Reshaping an antibody interface against an N-acetyltransferase domain

We started with an antibody Fv that rested its heavy-chain loops and first light-chain loop across strands and helices of the target, an N-acetyltransferase domain-containing protein from Balneolaceae. Every structure and outcome here reflects a model's prediction, with nothing measured in a lab.

The target sequence: MKLFDLKTGDWIEAEISLASNKDIDQIKFSKEFLFDWSQEKSNSVFKILERSSGNILGLISVTDFAKELRIHINLLEVSKPNTGRNKRIEGIAGRLISFVVKESFKKGYNGFVSLRPKTALVKHYKTKYGFKELGKVMVIDGIDALQLIRKFDKQ

The starting design: VH: QVQLVQSGAEVKETGESLNISCKVSGNTSTFSVVSWVRQMPGNGLEWMGRIRPSFSNTNYRPSFQGHVTISADKSTSTAYLQWRSLKASDTAMYYCARMPSHERPDPDEDSDVDIWGQGTMVTVSS VL: EIVMTQSPLTLPVTPGAPASISCRSSQSLLNGFGKNDLDWYLQKPGQSPQLLIYLVSNRASGVPDRFSGSGSGTDFTLKISRVEAEDVGVYYCMQVLGYIDFGQGTRLEIK

Folding the sequences together gives this model.
Amino acid sequence: MKLFDLKTGDWIEAEISLASNKDIDQIKFSKEFLFDWSQEKSNSVFKILERSSGNILGLISVTDFAKELRIHINLLEVSKPNTGRNKRIEGIAGRLISFVVKESFKKGYNGFVSLRPKTALVKHYKTKYGFKELGKVMVIDGIDALQLIRKFDKQ
Amino acid sequence: QVQLVQSGAEVKETGESLNISCKVSGNTSTFSVVSWVRQMPGNGLEWMGRIRPSFSNTNYRPSFQGHVTISADKSTSTAYLQWRSLKASDTAMYYCARMPSHERPDPDEDSDVDIWGQGTMVTVSS
Amino acid sequence: EIVMTQSPLTLPVTPGAPASISCRSSQSLLNGFGKNDLDWYLQKPGQSPQLLIYLVSNRASGVPDRFSGSGSGTDFTLKISRVEAEDVGVYYCMQVLGYIDFGQGTRLEIK
Repeated sequence: MKLFDLKTGDWIEAEISLASNKDIDQIKFSKEFLFDWSQEKSNSVFKILERSSGNILGLISVTDFAKELRIHINLLEVSKPNTGRNKRIEGIAGRLISFVVKESFKKGYNGFVSLRPKTALVKHYKTKYGFKELGKVMVIDGIDALQLIRKFDKQ
Repeated sequence: QVQLVQSGAEVKETGESLNISCKVSGNTSTFSVVSWVRQMPGNGLEWMGRIRPSFSNTNYRPSFQGHVTISADKSTSTAYLQWRSLKASDTAMYYCARMPSHERPDPDEDSDVDIWGQGTMVTVSS
Repeated sequence: EIVMTQSPLTLPVTPGAPASISCRSSQSLLNGFGKNDLDWYLQKPGQSPQLLIYLVSNRASGVPDRFSGSGSGTDFTLKISRVEAEDVGVYYCMQVLGYIDFGQGTRLEIK
């Protein structure tokens, strides 16, 4: 897939794959990530990396609740150089969320994805990604999940 | 504790319609899913399809698509399996179940125990 | 649809002896999350099915530790280290990769 580099104005090649325990251990020392990803080793953790450099641009931890036909996002983080006003690579979080939504469709869950955001992020997930509040979690599915893919899977 | 109670046995003829029910009692998750499983006499288990009642999301095994309808009534916490026109080959035991059972990331949620209904025997004579 | 093939279909066992049931899938059950979506069920005579093992090797609540599961990809095994009379019934493997498909069942009998 391609992501846009705001500093160069060029597109870069990126890929999403399962993160190894070695990847998670290396991230611990990079200081590019705020959260302690070692606590996510028991979950399915995906990395998105820049192919040219091998740099990890972001991480997402998920759980497949097949009994409930949903995929739950446990943790999502974009690397520090790619956050804020001066970010280098645009669209990392959207591509990771879109990847999870696509996996939900592939498994026959109708794009059903849930997450538990911090209170400060409820409006962000609602307005940017189209998630809806449901008790203690936020969810997306169906047509809203398809619209998320269309919005964030563009080059 | 969650329980699944199914409607009683049915004796029918080929071409008749039928609607059998599965009432879910006790506390249910917003994400609860009900599956229907067929067991023909002397045979193994066959998954037919599933529904999430709170969102009316349905999935069917392709071989049952168009032959049966899976639906739910959220207000009564009841799932349904319906035939418009029964075949003799529909003679079987039908189970509803909350399955499959899987890992939970939240230790405060209810047990991850599979719950099955008692079964509904359907006999279709030609 | 994923074809699930069990072997043997009937398994007579002397009480106290070990038992082993094979399950093979027509395609890999390794999902995009690095997990194999394979469960095991037991249907005792006259009863509804009950979960034994989920995600290949995890025992369900209340299942004795004489039951164990293993395997990956397309080949999976359920083992009972010492068969007891209460273990009589039909054992099914089940795949959960998208749809749900059961194996044809293995009837465990006391010899």

Antibody residues carry H: for heavy or L: for light, target residues have no prefix, and numbering is sequential along each chain. Two phenylalanines made broad contacts. H:F31 lay against E68, R70, F112, L134, V137 and V139, while L:F33 nestled among S44, F46, V62, D64, I71, E103 and K107. From CDR-H2, H:R52 hydrogen-bonded to the backbone of E68 and L69. Each new design was built on the best so far, which I call the template.

The first design combined H:E103->Q, H:P105->T and H:D106->R in CDR-H3, and it outperformed the start in silico. The glutamine settled against T63, where the glutamate had only grazed F65. The other two new residues found no steady partner, and salt bridges from H:D106 to R116 and L:D37 to K107 disappeared. However, L:K35 gained a hydrogen bond to the S42 backbone, and L:V96 met K67. The gains may have outweighed the losses, and all three mutations entered the template.

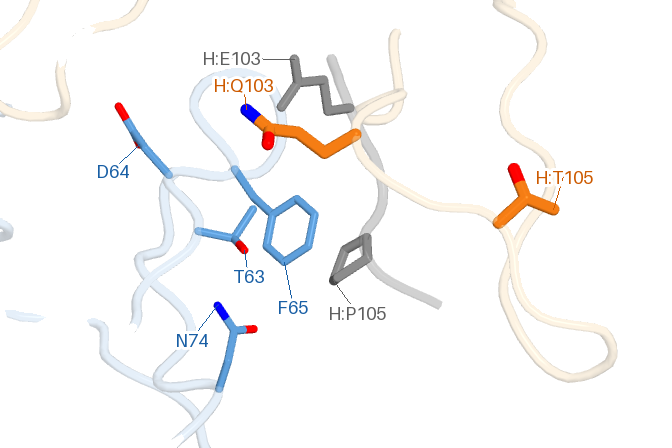
H:E103->Q and H:P105->T near T63, F65 and N74, with old side chains gray, new ones orange and target residues blue. The close-ups each come from a single predicted structure, whose polar contacts are dashed; the text goes by what most predictions agree on, which may be fewer bonds.

Next came L:F33->Y with L:G98->A, a design far less likely to bind, by the model. No reliable pose emerged. A hydroxyl might fit poorly among the phenylalanine's neighbors, or a methyl might crowd CDR-L3 where the glycine had brushed K107. The template stood.

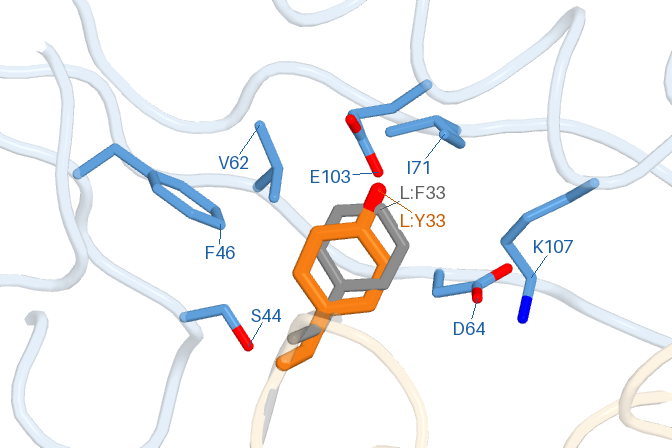
L:F33->Y among F46, V62, D64 and I71.

Pairing H:F31->E with H:D114->S was predicted to be severely damaging. Again the antibody could not be placed with confidence. H:D114 had held no steady contact, so my suspicion fell on putting a charge against hydrophobic F112, V137 and V139. Neither mutation was kept.

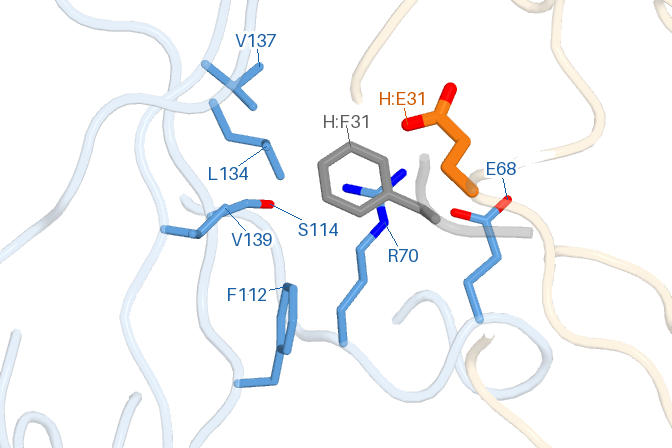
H:F31->E laid onto the earlier pose, beside E68, R70, F112, V137 and V139.

H:F55->I with H:D114->Q was predicted to be tolerated, with no real gain, so the template stayed. The isoleucine gave up the ring's contacts with F112 and L134 and merely skimmed D141. The glutamine brushed K67, and H:P100 met E68. This CDR-H2 ring seemed dispensable in that setting.

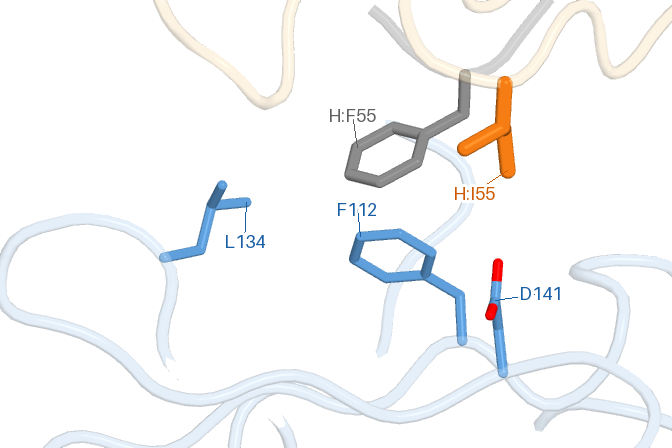
H:F55->I with F112, L134 and D141.

The design carrying H:R106->L and H:D114->E was about level with the template by the score. Where neither position had held a steady contact, the leucine grazed R116 and the glutamate formed a salt bridge with K67. H:V33 also reached K67, while L:D37 and L:L97 engaged K107. Why these additions brought no benefit was unclear, and the pair was left behind.

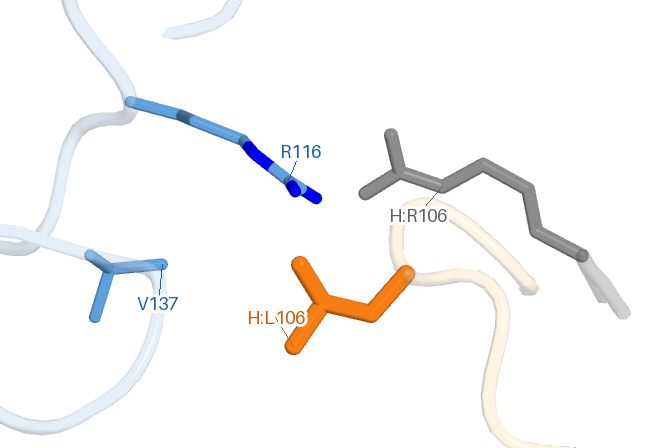
H:R106->L near R116 and V137, with the old binder laid onto the new pose.

With H:N57->K and L:F33->V, the antibody underperformed badly in silico and had no dependable pose. The asparagine had hardly reached N110, whereas the phenylalanine had spanned a broad patch. A short, branched valine plausibly could not cover it, although the lysine may have contributed. Both were dropped.

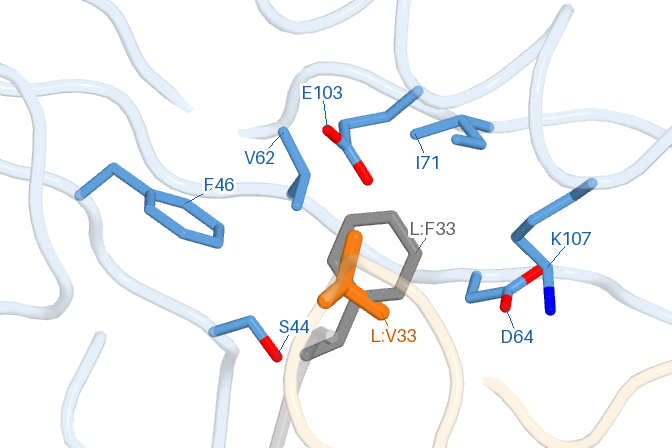
L:F33->V among F46, V62, I71 and K107.

H:F31->L together with L:F33->Q was about as likely to bind as the template, by the model. The leucine held on to R70, F112 and V137. The glutamine left the ring's hydrophobic neighbors, lying against T63 and hydrogen-bonding to S44 and the D64 backbone. L:G32 also bonded to S44 and H:D108 paired with R116, while L:K35 lost S42. Polar contacts apparently compensated for the missing ring, but the template was unchanged.

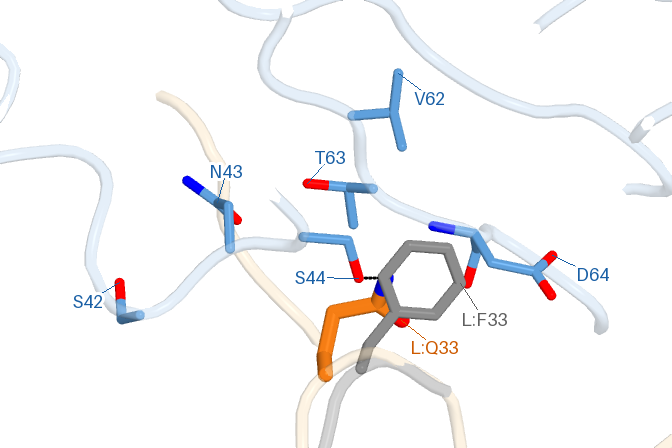
L:F33->Q near S44, T63 and D64, with the old binder laid onto the new pose.

H:T28->V with H:P107->D was predicted to be advantageous. H:28 had no steady contact before or after. The proline had none either, but the aspartate hydrogen-bonded to H72 and, through its backbone, to R116, resting against both. An acid suits that basic neighborhood, and replacing proline frees a backbone NH, so this mutation was the likelier cause. Both joined the template.

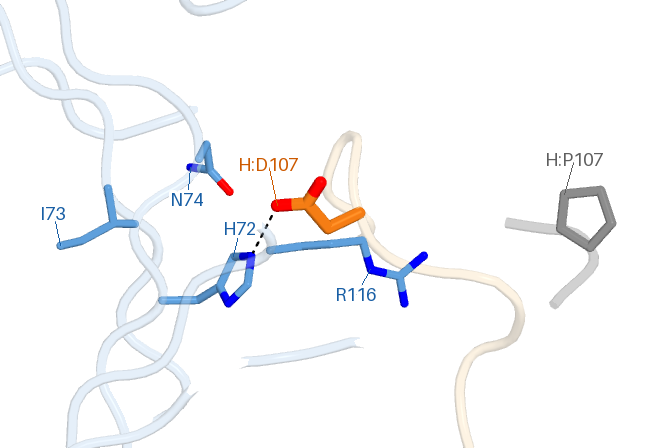
H:P107->D beside H72, N74 and R116, with the old binder laid onto the new pose.

Then H:R106->P and L:F33->L gave a design that was far inferior by the score. In the new template, the arginine had formed a salt bridge with E40 and leaned on N74, and proline did neither. The leucine only skimmed S44 and V62, while H:S101 lost its bond to E68 and H:D107 its packing against H72. Both loops seemed disturbed, and the design was discarded.

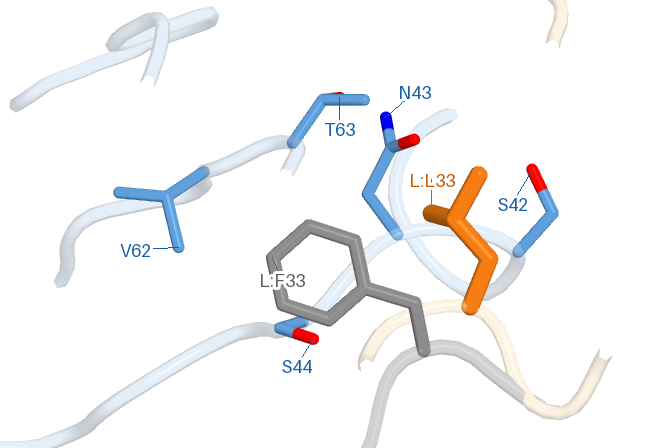
L:F33->L near S44, V62 and T63, with the old binder laid onto the new pose.

L:F33->L appeared again, now with L:D37->S, and was far less likely to bind, by the model. This time the leucine retained nearly all the ring's partners, and the serine lost only a glancing touch on A66. The contacts did not explain so large a drop, though leucine may fill the site less snugly. The template held.

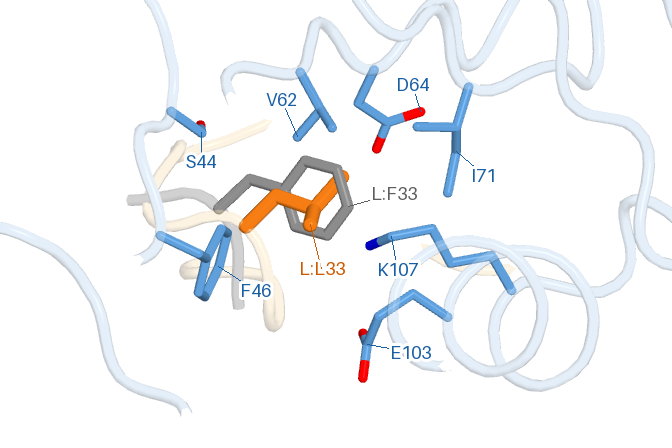
L:F33->L among F46, V62, I71 and E103.

H:R52->K with L:G32->S was superior to the template by the score. The lysine preserved the hydrogen bonds to the E68 and L69 backbone, while losing F112. Where the glycine had brushed L18 and F46, the serine hydrogen-bonded to helical E103 and K107. A small hydroxyl serving both charged residues probably helped, and both mutations were carried forward.

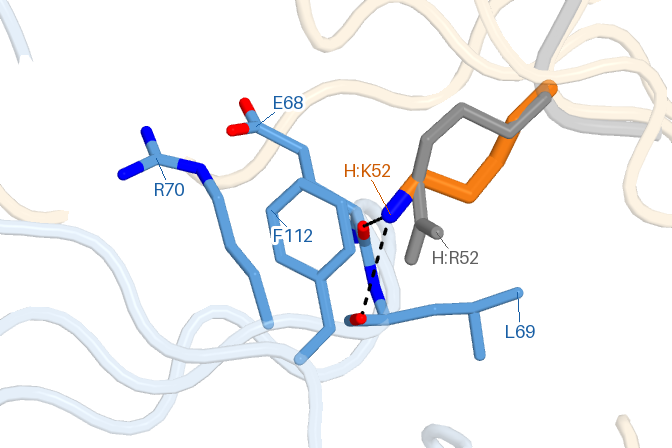
H:R52->K beside E68, L69, R70 and F112.

The combination of H:D107->E and L:G34->I was predicted to be highly damaging. The longer acid still lay against R116, but lost the hydrogen bonds to it and H72, and both H:T105 and H:R106 let go of N74. The isoleucine made firmer contact with L18. An extra methylene may have displaced CDR-H3, or losing glycine may have strained CDR-L1. Neither was retained.

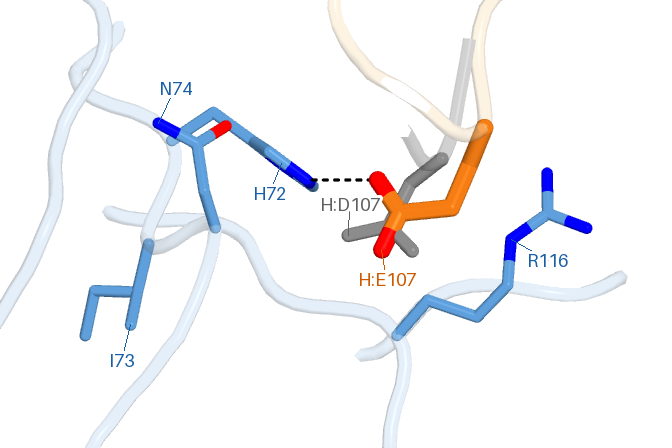
H:D107->E with H72, I73, N74 and R116.

H:N57->R plus H:P100->V made the antibody more likely to bind, by the model. Locally, little changed: H:57 had no steady partner, and H:100 still grazed K67 and E68. Nearby, however, H:M99 packed against K67, H:D114 formed a salt bridge with it, and H:V33 took over packing against L69 from H:K52. Perhaps removing the proline let CDR-H3 settle. This design became the template.

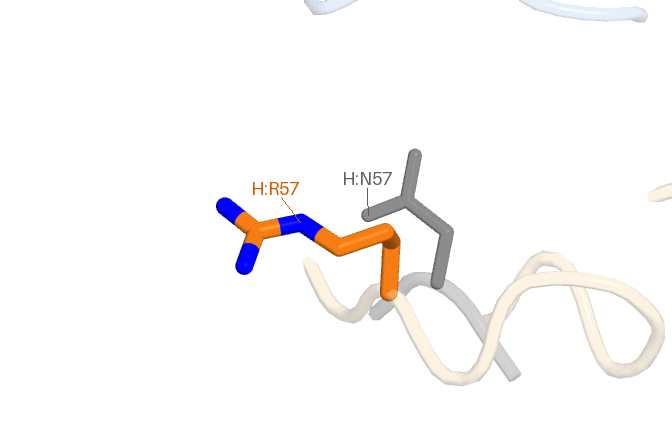
H:N57->R, with no target residue close enough to be drawn.

A design with H:F31->Y, H:S101->F and H:T105->G underperformed in silico. The tyrosine lost V139, the new phenylalanine stayed on F65 but lacked the serine's backbone bond to E68, and the glycine surrendered T63, F65 and N74. Any of these losses could have mattered, and the template remained.

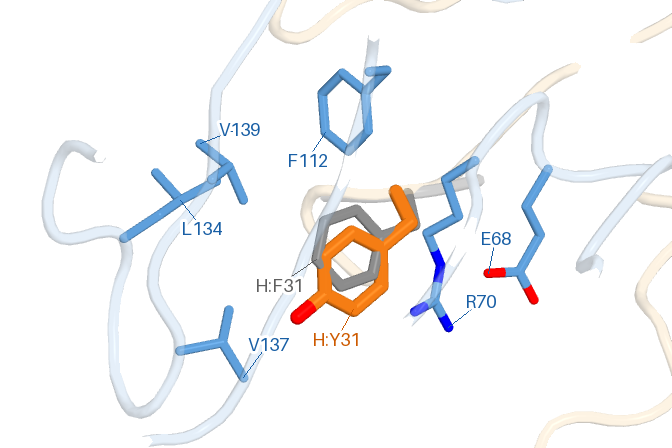
H:F31->Y against E68, R70, F112, V137 and V139.

Together, H:R50->V, H:S101->D and H:T105->S were predicted to be tolerated, without improving on the template. The valine kept L69, the aspartate traded the E68 bond for bonds to the A66 and K67 backbone, and the serine retained only F65. Packing shifted elsewhere, and the salt bridge from H:D114 to K67 broke. Gains and losses seemed to cancel, and these mutations were set aside.

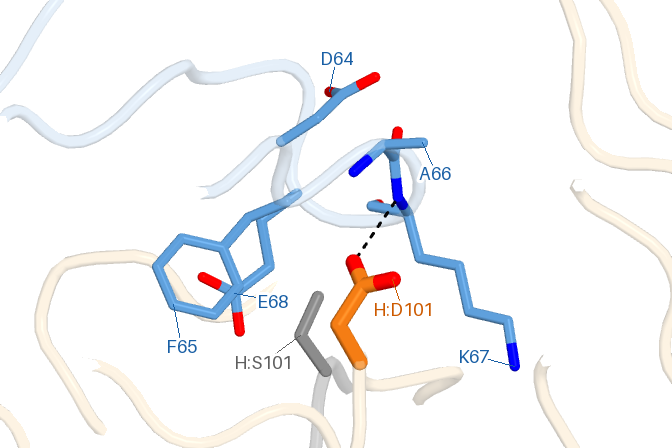
H:S101->D beside F65, A66, K67 and E68.

The best design therefore carried H:T28->V, H:R52->K, H:N57->R, H:P100->V, H:E103->Q, H:P105->T, H:D106->R, H:P107->D and L:G32->S. It far outperformed the start in silico, with a confidently predicted interface.

Its sequence: VH: QVQLVQSGAEVKETGESLNISCKVSGNVSTFSVVSWVRQMPGNGLEWMGRIKPSFSRTNYRPSFQGHVTISADKSTSTAYLQWRSLKASDTAMYYCARMVSHQRTRDDEDSDVDIWGQGTMVTVSS VL: EIVMTQSPLTLPVTPGAPASISCRSSQSLLNSFGKNDLDWYLQKPGQSPQLLIYLVSNRASGVPDRFSGSGSGTDFTLKISRVEAEDVGVYYCMQVLGYIDFGQGTRLEIK

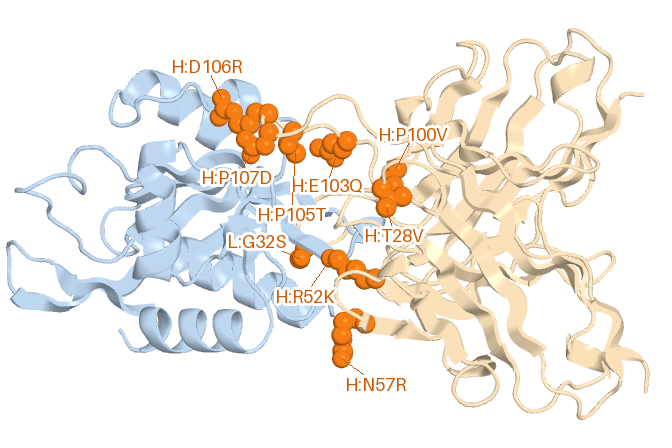
The whole final complex, with the target pale blue, the binder pale orange and side chains that differ from the start as orange spheres.

So what did this target want? Mutations always came in groups, so preferences at single positions remained inferences. The predictions favored phenylalanine at L:33 against F46, V62 and I71, and a hydrophobic side chain at H:31 against F112 and V137. Around these, they favored a small hydroxyl at L:32 for E103 and K107, and a long hydrogen-bond donor at H:52 for the E68 and L69 backbone. In CDR-H3, they preferred neutral polar residues at H:103 and H:105 near T63, arginine at H:106 toward E40, a short acid at H:107 by H72 and R116, and valine over proline at H:100, with H:M99 and H:D114 meeting K67.

The predictions disfavored designs with an acid at H:31, a longer acid at H:107, proline at H:106 or glycine at H:105. At L:33, every design with tyrosine, valine or leucine fell far behind, and the only replacement that kept pace was glutamine, which found hydrogen bonds of its own.